# Reading substitutions in a minibinder for a PIN domain protein

The target, a PIN domain protein from Capnocytophaga: MVICDSNIISAYLQKDEVIVENILYHIGIDKVAITPIIFIELYRWLSLYKGIDKNQRLKYKKFINSLNILYLNEDISRLAMDVVIQHDSLEPADILIGTTGVYYDVPIYTRNLKHFKLIKGISLFQEQ

The starting binder, 83 residues long: SEESFDVTFREVMLMDEPAYLARAEEMERVLEAVDPSTPEGKAAAERLQRGYNAYRAAWYGFEELFGDGANLEKRLAWLRARQ

Backbone model:
């Protein structure tokens, strides 16, 4: 499994060639996962995105709704508290995404490498 | 095991829509038949749900990429070009 952030998923749907190739050949669509925060970000993005018609928007919803979600729990919350204390500049959303990846031992596919690198035990998916 | 939907996106890429829907319906019947009230049944339901989600994600994600499910030859050509 690989946790893909909302920017990776939206870029896949918009047919970004690098991201499409990495998801199809280096991850597998069946191994793409998200978190609850990423799910909400995707729905917000989809509601604001004007580049598609109603039919395409429905197809994007079907894909997003089919993704496996790695849920929060008490252990993730404790990991997140430790990160907050050590890194007061990190946004809570990024902390929760990162600590979910640490807890499940799942790499994160993101373009925001600088933020996630600060989280102890993080694994970042390398493009290509 | 029959309680695991170990379907890869490569297998989904070879399906047409009738084949996809038939297997999705079978997975739904298997998932609905699991009793989640026991620890073993709950664990099996979660495992099957993840496999079912992965199966659907592969179908919809691949369909979005190539535009329609009827273009199997285009899908296979794209896959072969990447090997």
């Amino acid at each position: 499994m690989v946790i893909c952030d909302s920017n990776i998923i939206s870029a896949y749907l918009q047919k970004d060639e690098v991201i499409v190739e990495n998801i199809l050949y280096h991850i597998g669509i069946d191994k793409v996962a998200i978190t609850p925060i990423i799910f909400i970000e995707l729905y917000r993005w989809l509601s604001l995105y004007k580049g598609i018609d109603k039919n395409q928007r429905l197809k994007y919803k079907k894909f997003i709704n089919s993704l496996n979600i790695l849920y929060l729990n008490e252990d993730i919350s404790r990991l997140a508290m430790d990160v907050v204390i050590q890194h007061d500049s990190l946004e809570p959303a990024d902390i929760l995404i990162g600590t979910t990846g640490v807890y499940y031992d799942v790499p994160i596919y993101t373009r925001n490498l600088k933020h996630f690198k600060l989280i102890k035990g993080i694994s970042l998916f390398q493009e290509q | 095991s029959e309680e695991s939907f170990d379907v890869t996106f490569r297998e989904v890429m070879l399906m047409d829509e009738p084949a996809y829907l038939a297997r999705a319906e079978e997975m739904e019947r298997v998932l609905e038949a699991v009793d989640p009230s026991t620890p073993e049944g709950k664990a099996a339901a979660e495992r099957l749900q993840r496999g079912y989600n992965a199966y659907r994600a592969a179908w919809y994600g691949f369909e979005e990429l190539f535009g329609d499910g009827a273009n199997l030859e285009k899908r296979l050509a794209w896959l072969r070009a990447r090997q």

The site is mostly helical. On the target, Tyr12, Leu13, Val20, Leu24, Tyr25, Ile29, Tyr60 and Phe63 supply hydrophobic surface. Lys15, Lys59 and Lys62 bring positive charge, Glu21 and Asp30 negative charge, and Ser66 and Asn68 partners for hydrogen bonds. The starting binder meets this site mainly with helix 3, helped by helices 1 and 4.

All structures and changes in binding described here are computed predictions, not measurements. Each round alters the incumbent, the best design so far, and is judged against it.

## Round 1

Problem: What follows from changing binder Leu65 to Tyr, in helix 3?

Solution: The modelled interface improves, and this variant becomes the incumbent. Tyrosine rests against target Val20 and Leu24, as leucine did, while binder Arg82 gains a salt bridge to target Glu21. The broader ring may cover the patch better, or it may seat the binder in a way that favors the salt bridge.

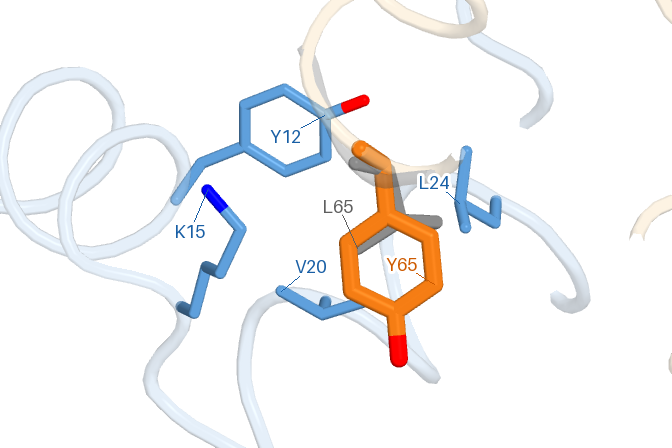
Leu65 to Tyr beside target Tyr12, Lys15, Val20 and Leu24, with the old side chain gray, the new one orange and target residues blue. Here and below, any dashes link polar atoms that lie close in one sampled model; the text follows the consensus of the predictions, so the two can differ.

## Round 2

Problem: At the same binder position, how does Tyr65 to Arg fare?

Solution: The modelled interface deteriorates, so Tyr65 stays. Arginine still reaches target Val20 and Leu24, so the contacts alone do not explain the loss. A flexible, charged side chain is probably a poorer partner for these hydrophobic residues than an aromatic ring.

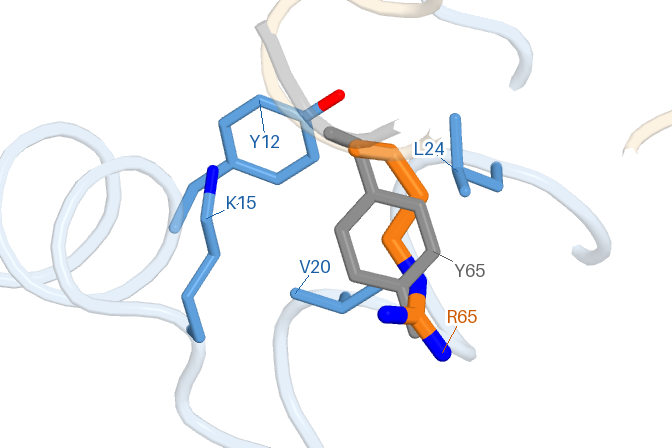
Tyr65 to Arg, with target Tyr12, Lys15, Val20 and Leu24.

## Round 3

Problem: In binder helix 4, what is the effect of Arg82 to His?

Solution: The modelled interface holds about level, and the incumbent keeps Arg82. Histidine replaces the salt bridge to target Glu21 with a hydrogen bond and still lies against target Tyr25. A polar link apparently serves about as well here as a pair of full charges.

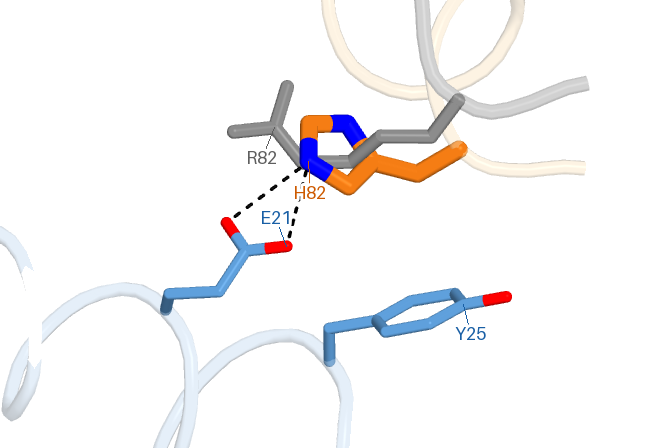
Arg82 to His, with target Glu21 and Tyr25.

## Round 4

Problem: What does Phe66 to Asp do in binder helix 3?

Solution: It makes the modelled interface deteriorate sharply, and Phe66 is retained. The phenylalanine only grazes target Leu24, yet with aspartate the binder cannot be placed reliably. So light a contact does not account for the loss. The ring may support the binder's own fold, or a charge may be costly in these surroundings.

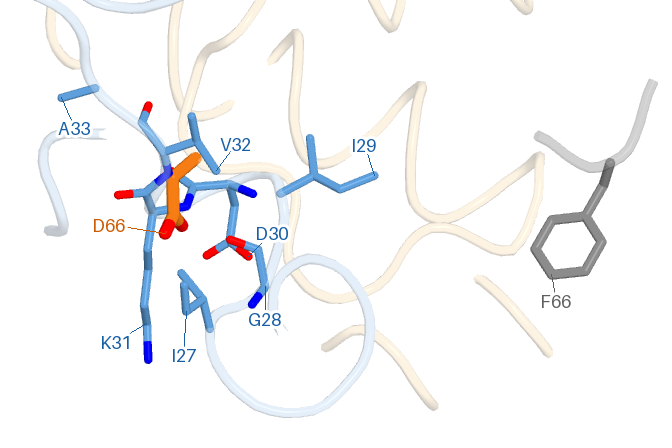
Phe66 to Asp, overlaid on the incumbent's pose, with the target stretch from Ile27 to Ala33.

## Round 5

Problem: How does the interface respond to Gly61 to Val in binder helix 3?

Solution: A large deterioration of the modelled interface follows, and Gly61 stays. The glycine backbone forms a hydrogen bond to target Tyr12, whereas the valine variant has no dependable predicted arrangement. The helix probably approaches so closely here that a branched side chain disturbs its seating.

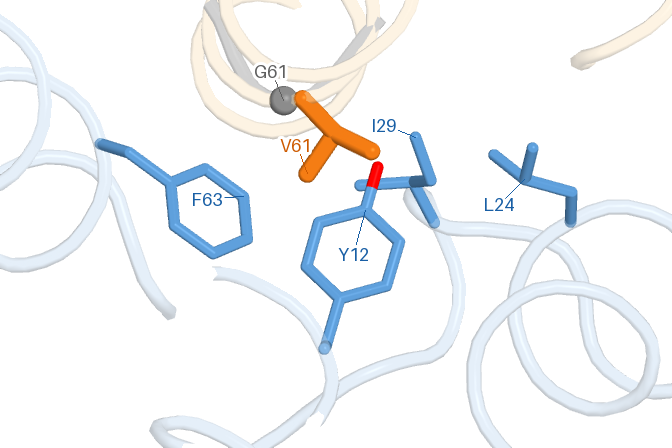
Gly61 to Val, superimposed on the incumbent's pose, with target Tyr12, Leu24, Ile29 and Phe63.

## Round 6

Problem: Earlier along binder helix 3, what comes of Arg50 to Leu?

Solution: The modelled interface deteriorates, leaving Arg50 in place. Leucine preserves both the contact with target Asn68 and the hydrogen bond made to it by the binder's backbone. Elsewhere, binder Tyr60 gains contact with target Ser66, and binder Phe62 with target Leu24 and Ile29. However, the backbones of binder Phe9 and Ala57 lose their hydrogen bonds to target Asp30 and Ser66, respectively. The cost may come from a small shift of the whole binder.

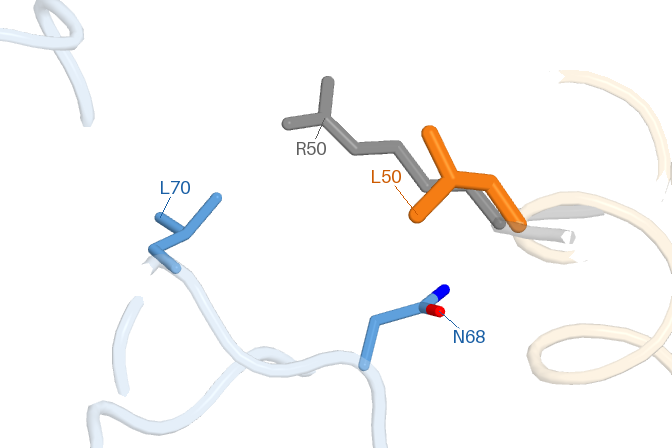
Arg50 to Leu, with target Asn68 and Leu70.

## Round 7

Problem: Binder helix 3 takes Asn53 to Ala, Arg56 to Asn and Ala57 to Gln together. What results?

Solution: The modelled interface deteriorates severely, and none is kept. In the incumbent, Asn53 hydrogen-bonds to target Asn68, while Arg56 and Ala57 lie against target Ser66, Ala57 also bonding to it through its backbone. The variant's placement is uncertain. Removing the amide at 53 or crowding position 57 could be responsible, but the effects cannot be separated.

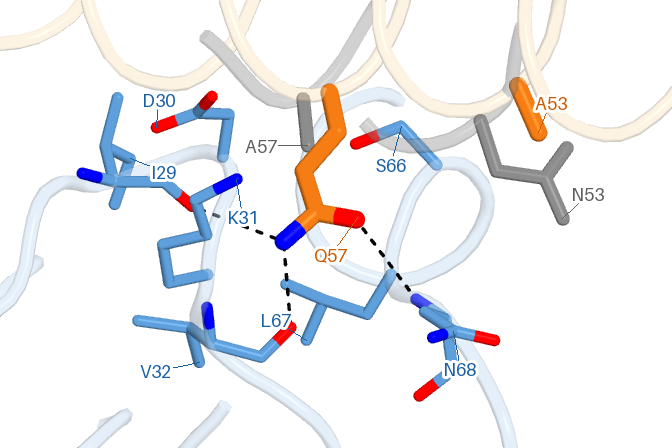
Ala57 to Gln and Asn53 to Ala, with target residues including Ile29, Asp30, Ser66 and Asn68.

## Round 8

Problem: What happens on reversing a charge in binder helix 3, with Glu64 to Lys?

Solution: The modelled interface deteriorates greatly, so Glu64 remains. Glutamate hydrogen-bonds to target Gln56 and sits against target Tyr60, while lysine yields no trustworthy complex. With target Lys15 and Lys59 nearby, repulsion between positive charges is a plausible cause.

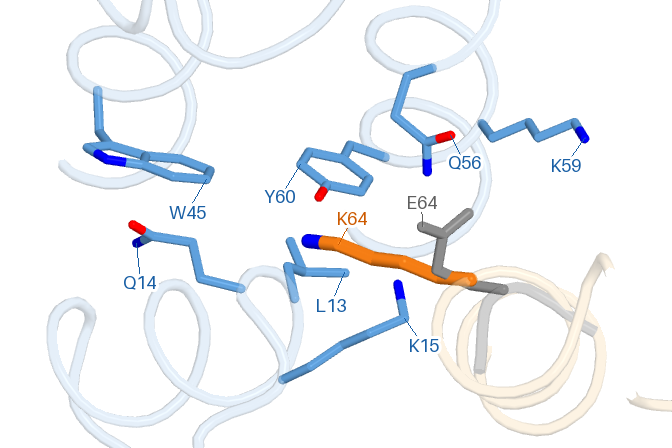
Glu64 to Lys, laid over the incumbent's pose, with target residues including Lys15, Gln56, Lys59 and Tyr60.

## Round 9

Problem: How does the binder fare with Arg10 to Met in helix 1, plus Asn53 to Ser and Glu64 to Gln in helix 3?

Solution: Together they make the modelled interface deteriorate, and the incumbent stands. Methionine gives up a faint contact with target Tyr25. Serine loses the hydrogen bond to target Asn68 and only brushes that residue and Ser66. Glutamine keeps target Gln56 and Tyr60 as partners, adding contact with Leu13 and Lys59 and a bond to the Lys59 backbone. The loss at binder position 53 may outweigh these additions, though it is not tested alone.

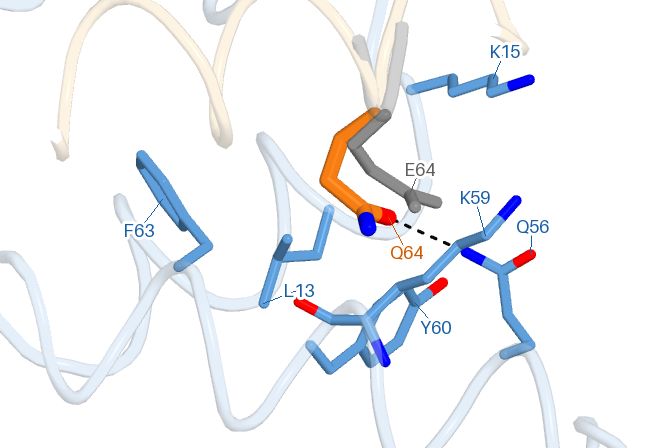
Glu64 to Gln, with target Leu13, Lys15, Gln56, Lys59, Tyr60 and Phe63.

## Round 10

Problem: What is the outcome of Gly61 to Trp in binder helix 3?

Solution: The deterioration of the modelled interface is large, and Gly61 stays. Tryptophan keeps the backbone bond to target Tyr12 and presses against target Ile9, Tyr12, Ile23, Ile29, Val32, Phe63 and Leu67. Binder Trp78 also gains contact with target Glu21. But binder Arg50 lets go of target Asn68, and binder Phe9 loses its backbone bond to target Asp30. As with valine, added bulk seems to disturb the helix's seating, even when it finds hydrophobic neighbors.

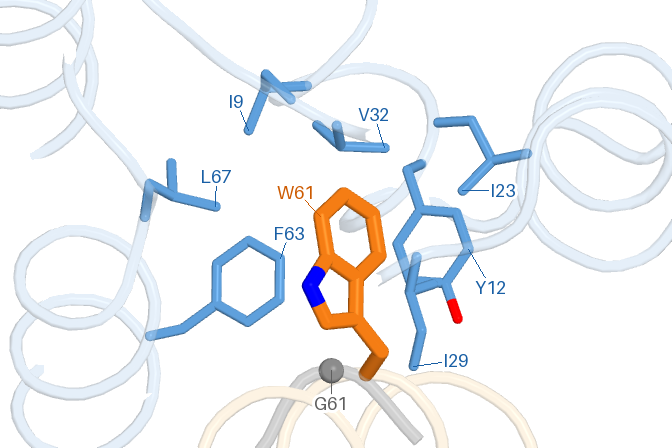
Gly61 to Trp, with target Ile9, Tyr12, Ile23, Ile29, Val32, Phe63 and Leu67.

## Round 11

Problem: In binder helix 4, how does Arg82 to Ala compare with the incumbent?

Solution: The modelled interface deteriorates markedly, and Arg82 is retained. Alanine loses both the salt bridge to target Glu21 and the contact with target Tyr25, and binder Phe9 parts from target Gly28. Since histidine is tolerated, the position appears to need a side chain that reaches Tyr25 and offers Glu21 a polar partner.

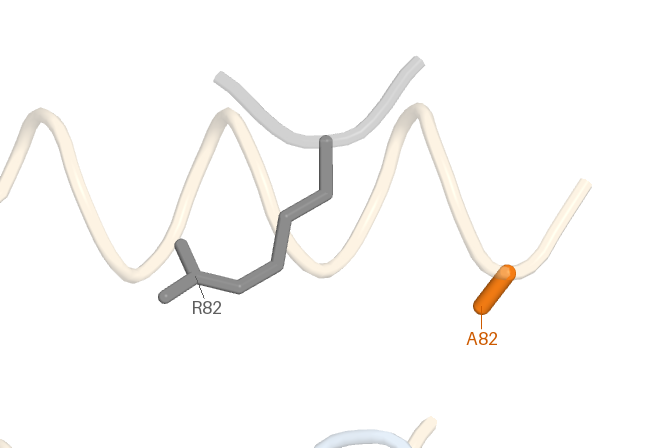
Arg82 to Ala, with the earlier binder overlaid on the new pose and no target residue near enough to draw.

## Round 12

Problem: What do Arg50 to Lys and Ala57 to Val in binder helix 3 do alongside Trp78 to Val in helix 4?

Solution: They cause the modelled interface to deteriorate steeply, and all are dropped. In the incumbent, Arg50 meets target Asn68, Ala57 meets target Ser66, and Trp78 covers target Leu24 and Tyr25. No reliable placement emerges for the variant. Valine might be too bulky at 57 or too small at 78, but no single substitution can be blamed.

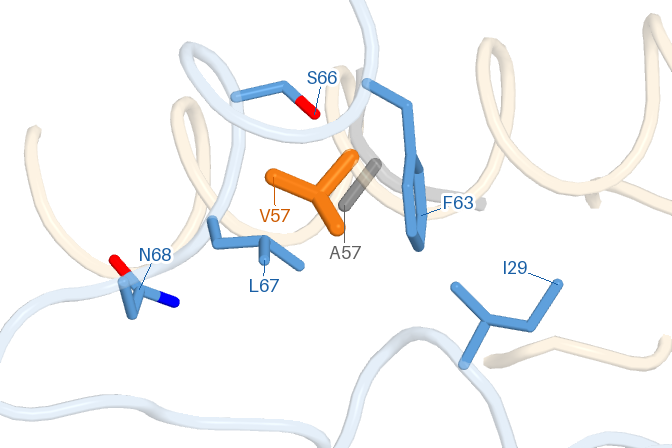
Ala57 to Val, overlaid on the incumbent's pose, with target Ile29, Phe63, Ser66, Leu67 and Asn68.

## Round 13

Problem: In the loop before binder helix 1, what follows from Thr8 to Tyr?

Solution: The modelled interface deteriorates heavily, so Thr8 stays. Threonine makes only glancing contact with target Asp30, and the tyrosine variant's position on the target is unresolved. The contacts offer little explanation. Threonine often caps the start of a helix and may play that structural part here.

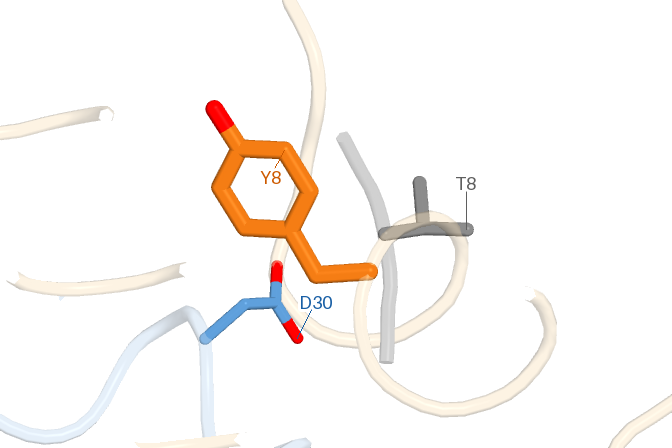
Thr8 to Tyr, superimposed on the incumbent's pose, with target Asp30.

## Round 14

Problem: What does Ala57 to Phe do on its own in binder helix 3?

Solution: A large deterioration of the modelled interface results, and Ala57 remains. Alanine nestles against target Ser66 and bonds to it through its backbone, while phenylalanine leaves the complex poorly defined. Space is probably tight, which would also fit the combinations containing glutamine or valine here.

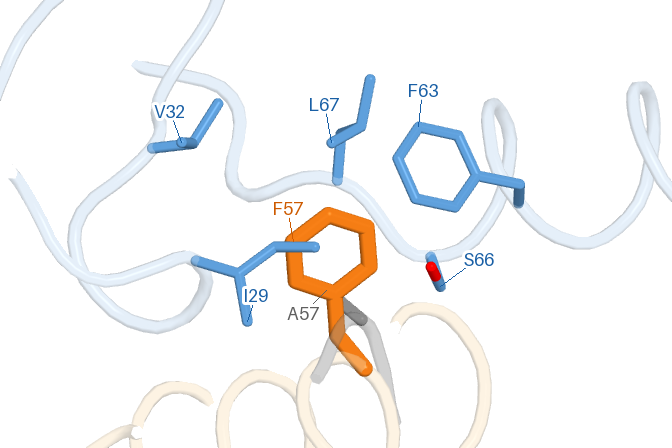
Ala57 to Phe, with target Ile29, Val32, Phe63, Ser66 and Leu67.

## Round 15

Problem: In binder helix 1, what is the effect of Phe9 to Gln?

Solution: The modelled interface improves greatly, and Gln9 joins Tyr65 in the new incumbent. Phenylalanine lies against target Leu24, Gly28 and Ile29. Glutamine contacts target Leu24, Gly28 and Asp30, keeps its own backbone's bond to Asp30, and adds hydrogen bonds to the backbone of Leu24 and Ile29. Its amide probably satisfies main-chain groups that a ring can only cover.

Binder Tyr60 also gains contact with target Ser66, and binder Phe62 with target Leu24 and Ile29, while binder Ala57 loses its bond to target Ser66. Those same shifts accompany a deterioration in round 6, which points to glutamine's hydrogen bonds as the likelier source of the gain.

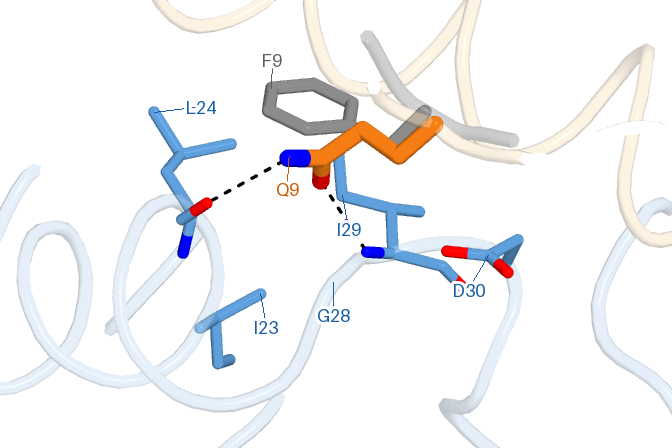
Phe9 to Gln, with target Ile23, Leu24, Gly28, Ile29 and Asp30.

## Round 16

Problem: How do Ala58 to Met and Glu64 to Ile in binder helix 3 fare with Arg82 to His in helix 4?

Solution: The modelled interface improves, and all three are carried forward. Where alanine only skims target Ile29, methionine settles against Ile29 and Asp30. Position 64 gives up hydrogen bonds to target Lys15 and Gln56, but isoleucine keeps contact with target Leu13, Lys59 and Tyr60 and adds Phe63. Histidine again trades the salt bridge to target Glu21 for a hydrogen bond and stays against Tyr25.

Elsewhere, binder Ala57 regains its bond to target Ser66, and binder Tyr65 reaches target Lys15. Binder Gln9 loses its packing with target Leu24 and its links to Asp30, but still bonds to the target backbone. Because His82 alone made little difference earlier, added hydrophobic contact at 58 or 64 plausibly explains the gain, though neither substitution is isolated.

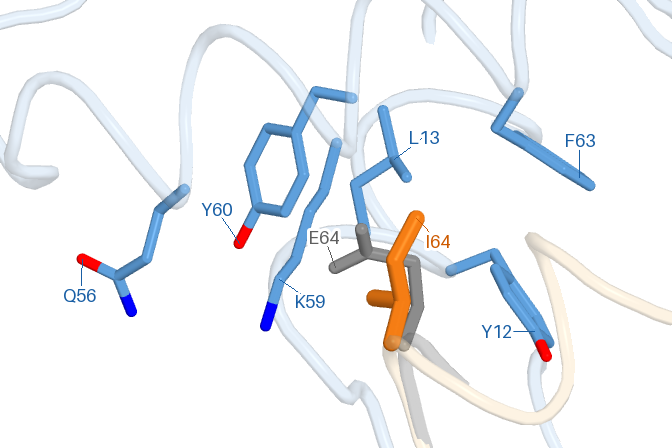
Glu64 to Ile, with target Tyr12, Leu13, Gln56, Lys59, Tyr60 and Phe63.

## Round 17

Problem: What comes of Lys42 to Arg in binder helix 3?

Solution: The modelled interface is essentially unchanged, and the incumbent keeps Lys42. Neither side chain makes lasting contact with the target, so exchanging one positive residue for another presumably has little to act on.

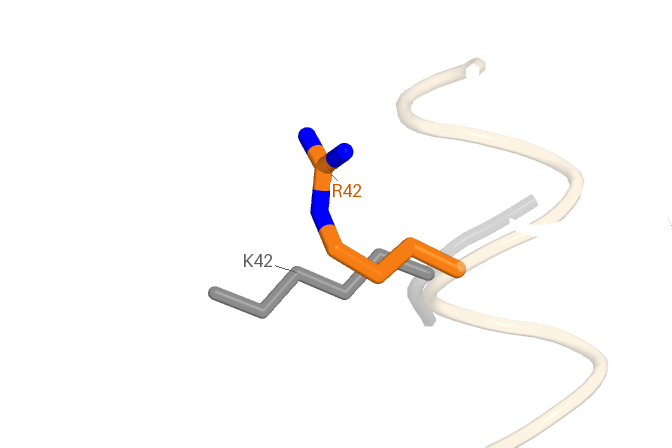
Lys42 to Arg, with no target residue close enough to be shown.

## What the predictions favor

The best design overall is the incumbent from round 16: SEESFDVTQREVMLMDEPAYLARAEEMERVLEAVDPSTPEGKAAAERLQRGYNAYRAMWYGFEIYFGDGANLEKRLAWLRAHQ

It differs from the start by Phe9 to Gln, Ala58 to Met, Glu64 to Ile, Leu65 to Tyr and Arg82 to His. Its modelled interface is far better than the starting one and is predicted with confidence.

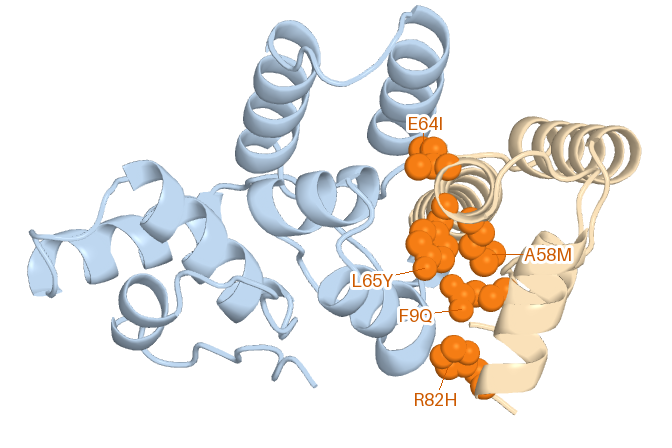
The whole final complex, with the target pale blue, the binder pale orange and the side chains that differ from the start as orange spheres.

The predictions favor a binder whose helix 3 lies close to the target, with small residues at the tight spots: Ala57 against target Ser66 and Gly61 at target Tyr12. Around them, binder Met58, Phe62, Ile64 and Tyr65 cover hydrophobic surface, although Met58 and Ile64 are supported only as part of a combination. Binder Arg50 and Asn53 hold target Asn68.

On the flanks, the predictions favor an amide at binder position 9 to bond with the target backbone, and arginine or histidine at 82 to reach target Glu21 and Tyr25. Nearby, the broad ring of binder Trp78 covers target Leu24 and Tyr25.

They disfavor bulk at binder positions 57 and 61, positive charge at 64 or 65, leucine at 50 and alanine at 82. They also weigh against tyrosine at 8 and aspartate at 66, even though the original Thr8 and Phe66 make little contact with the target.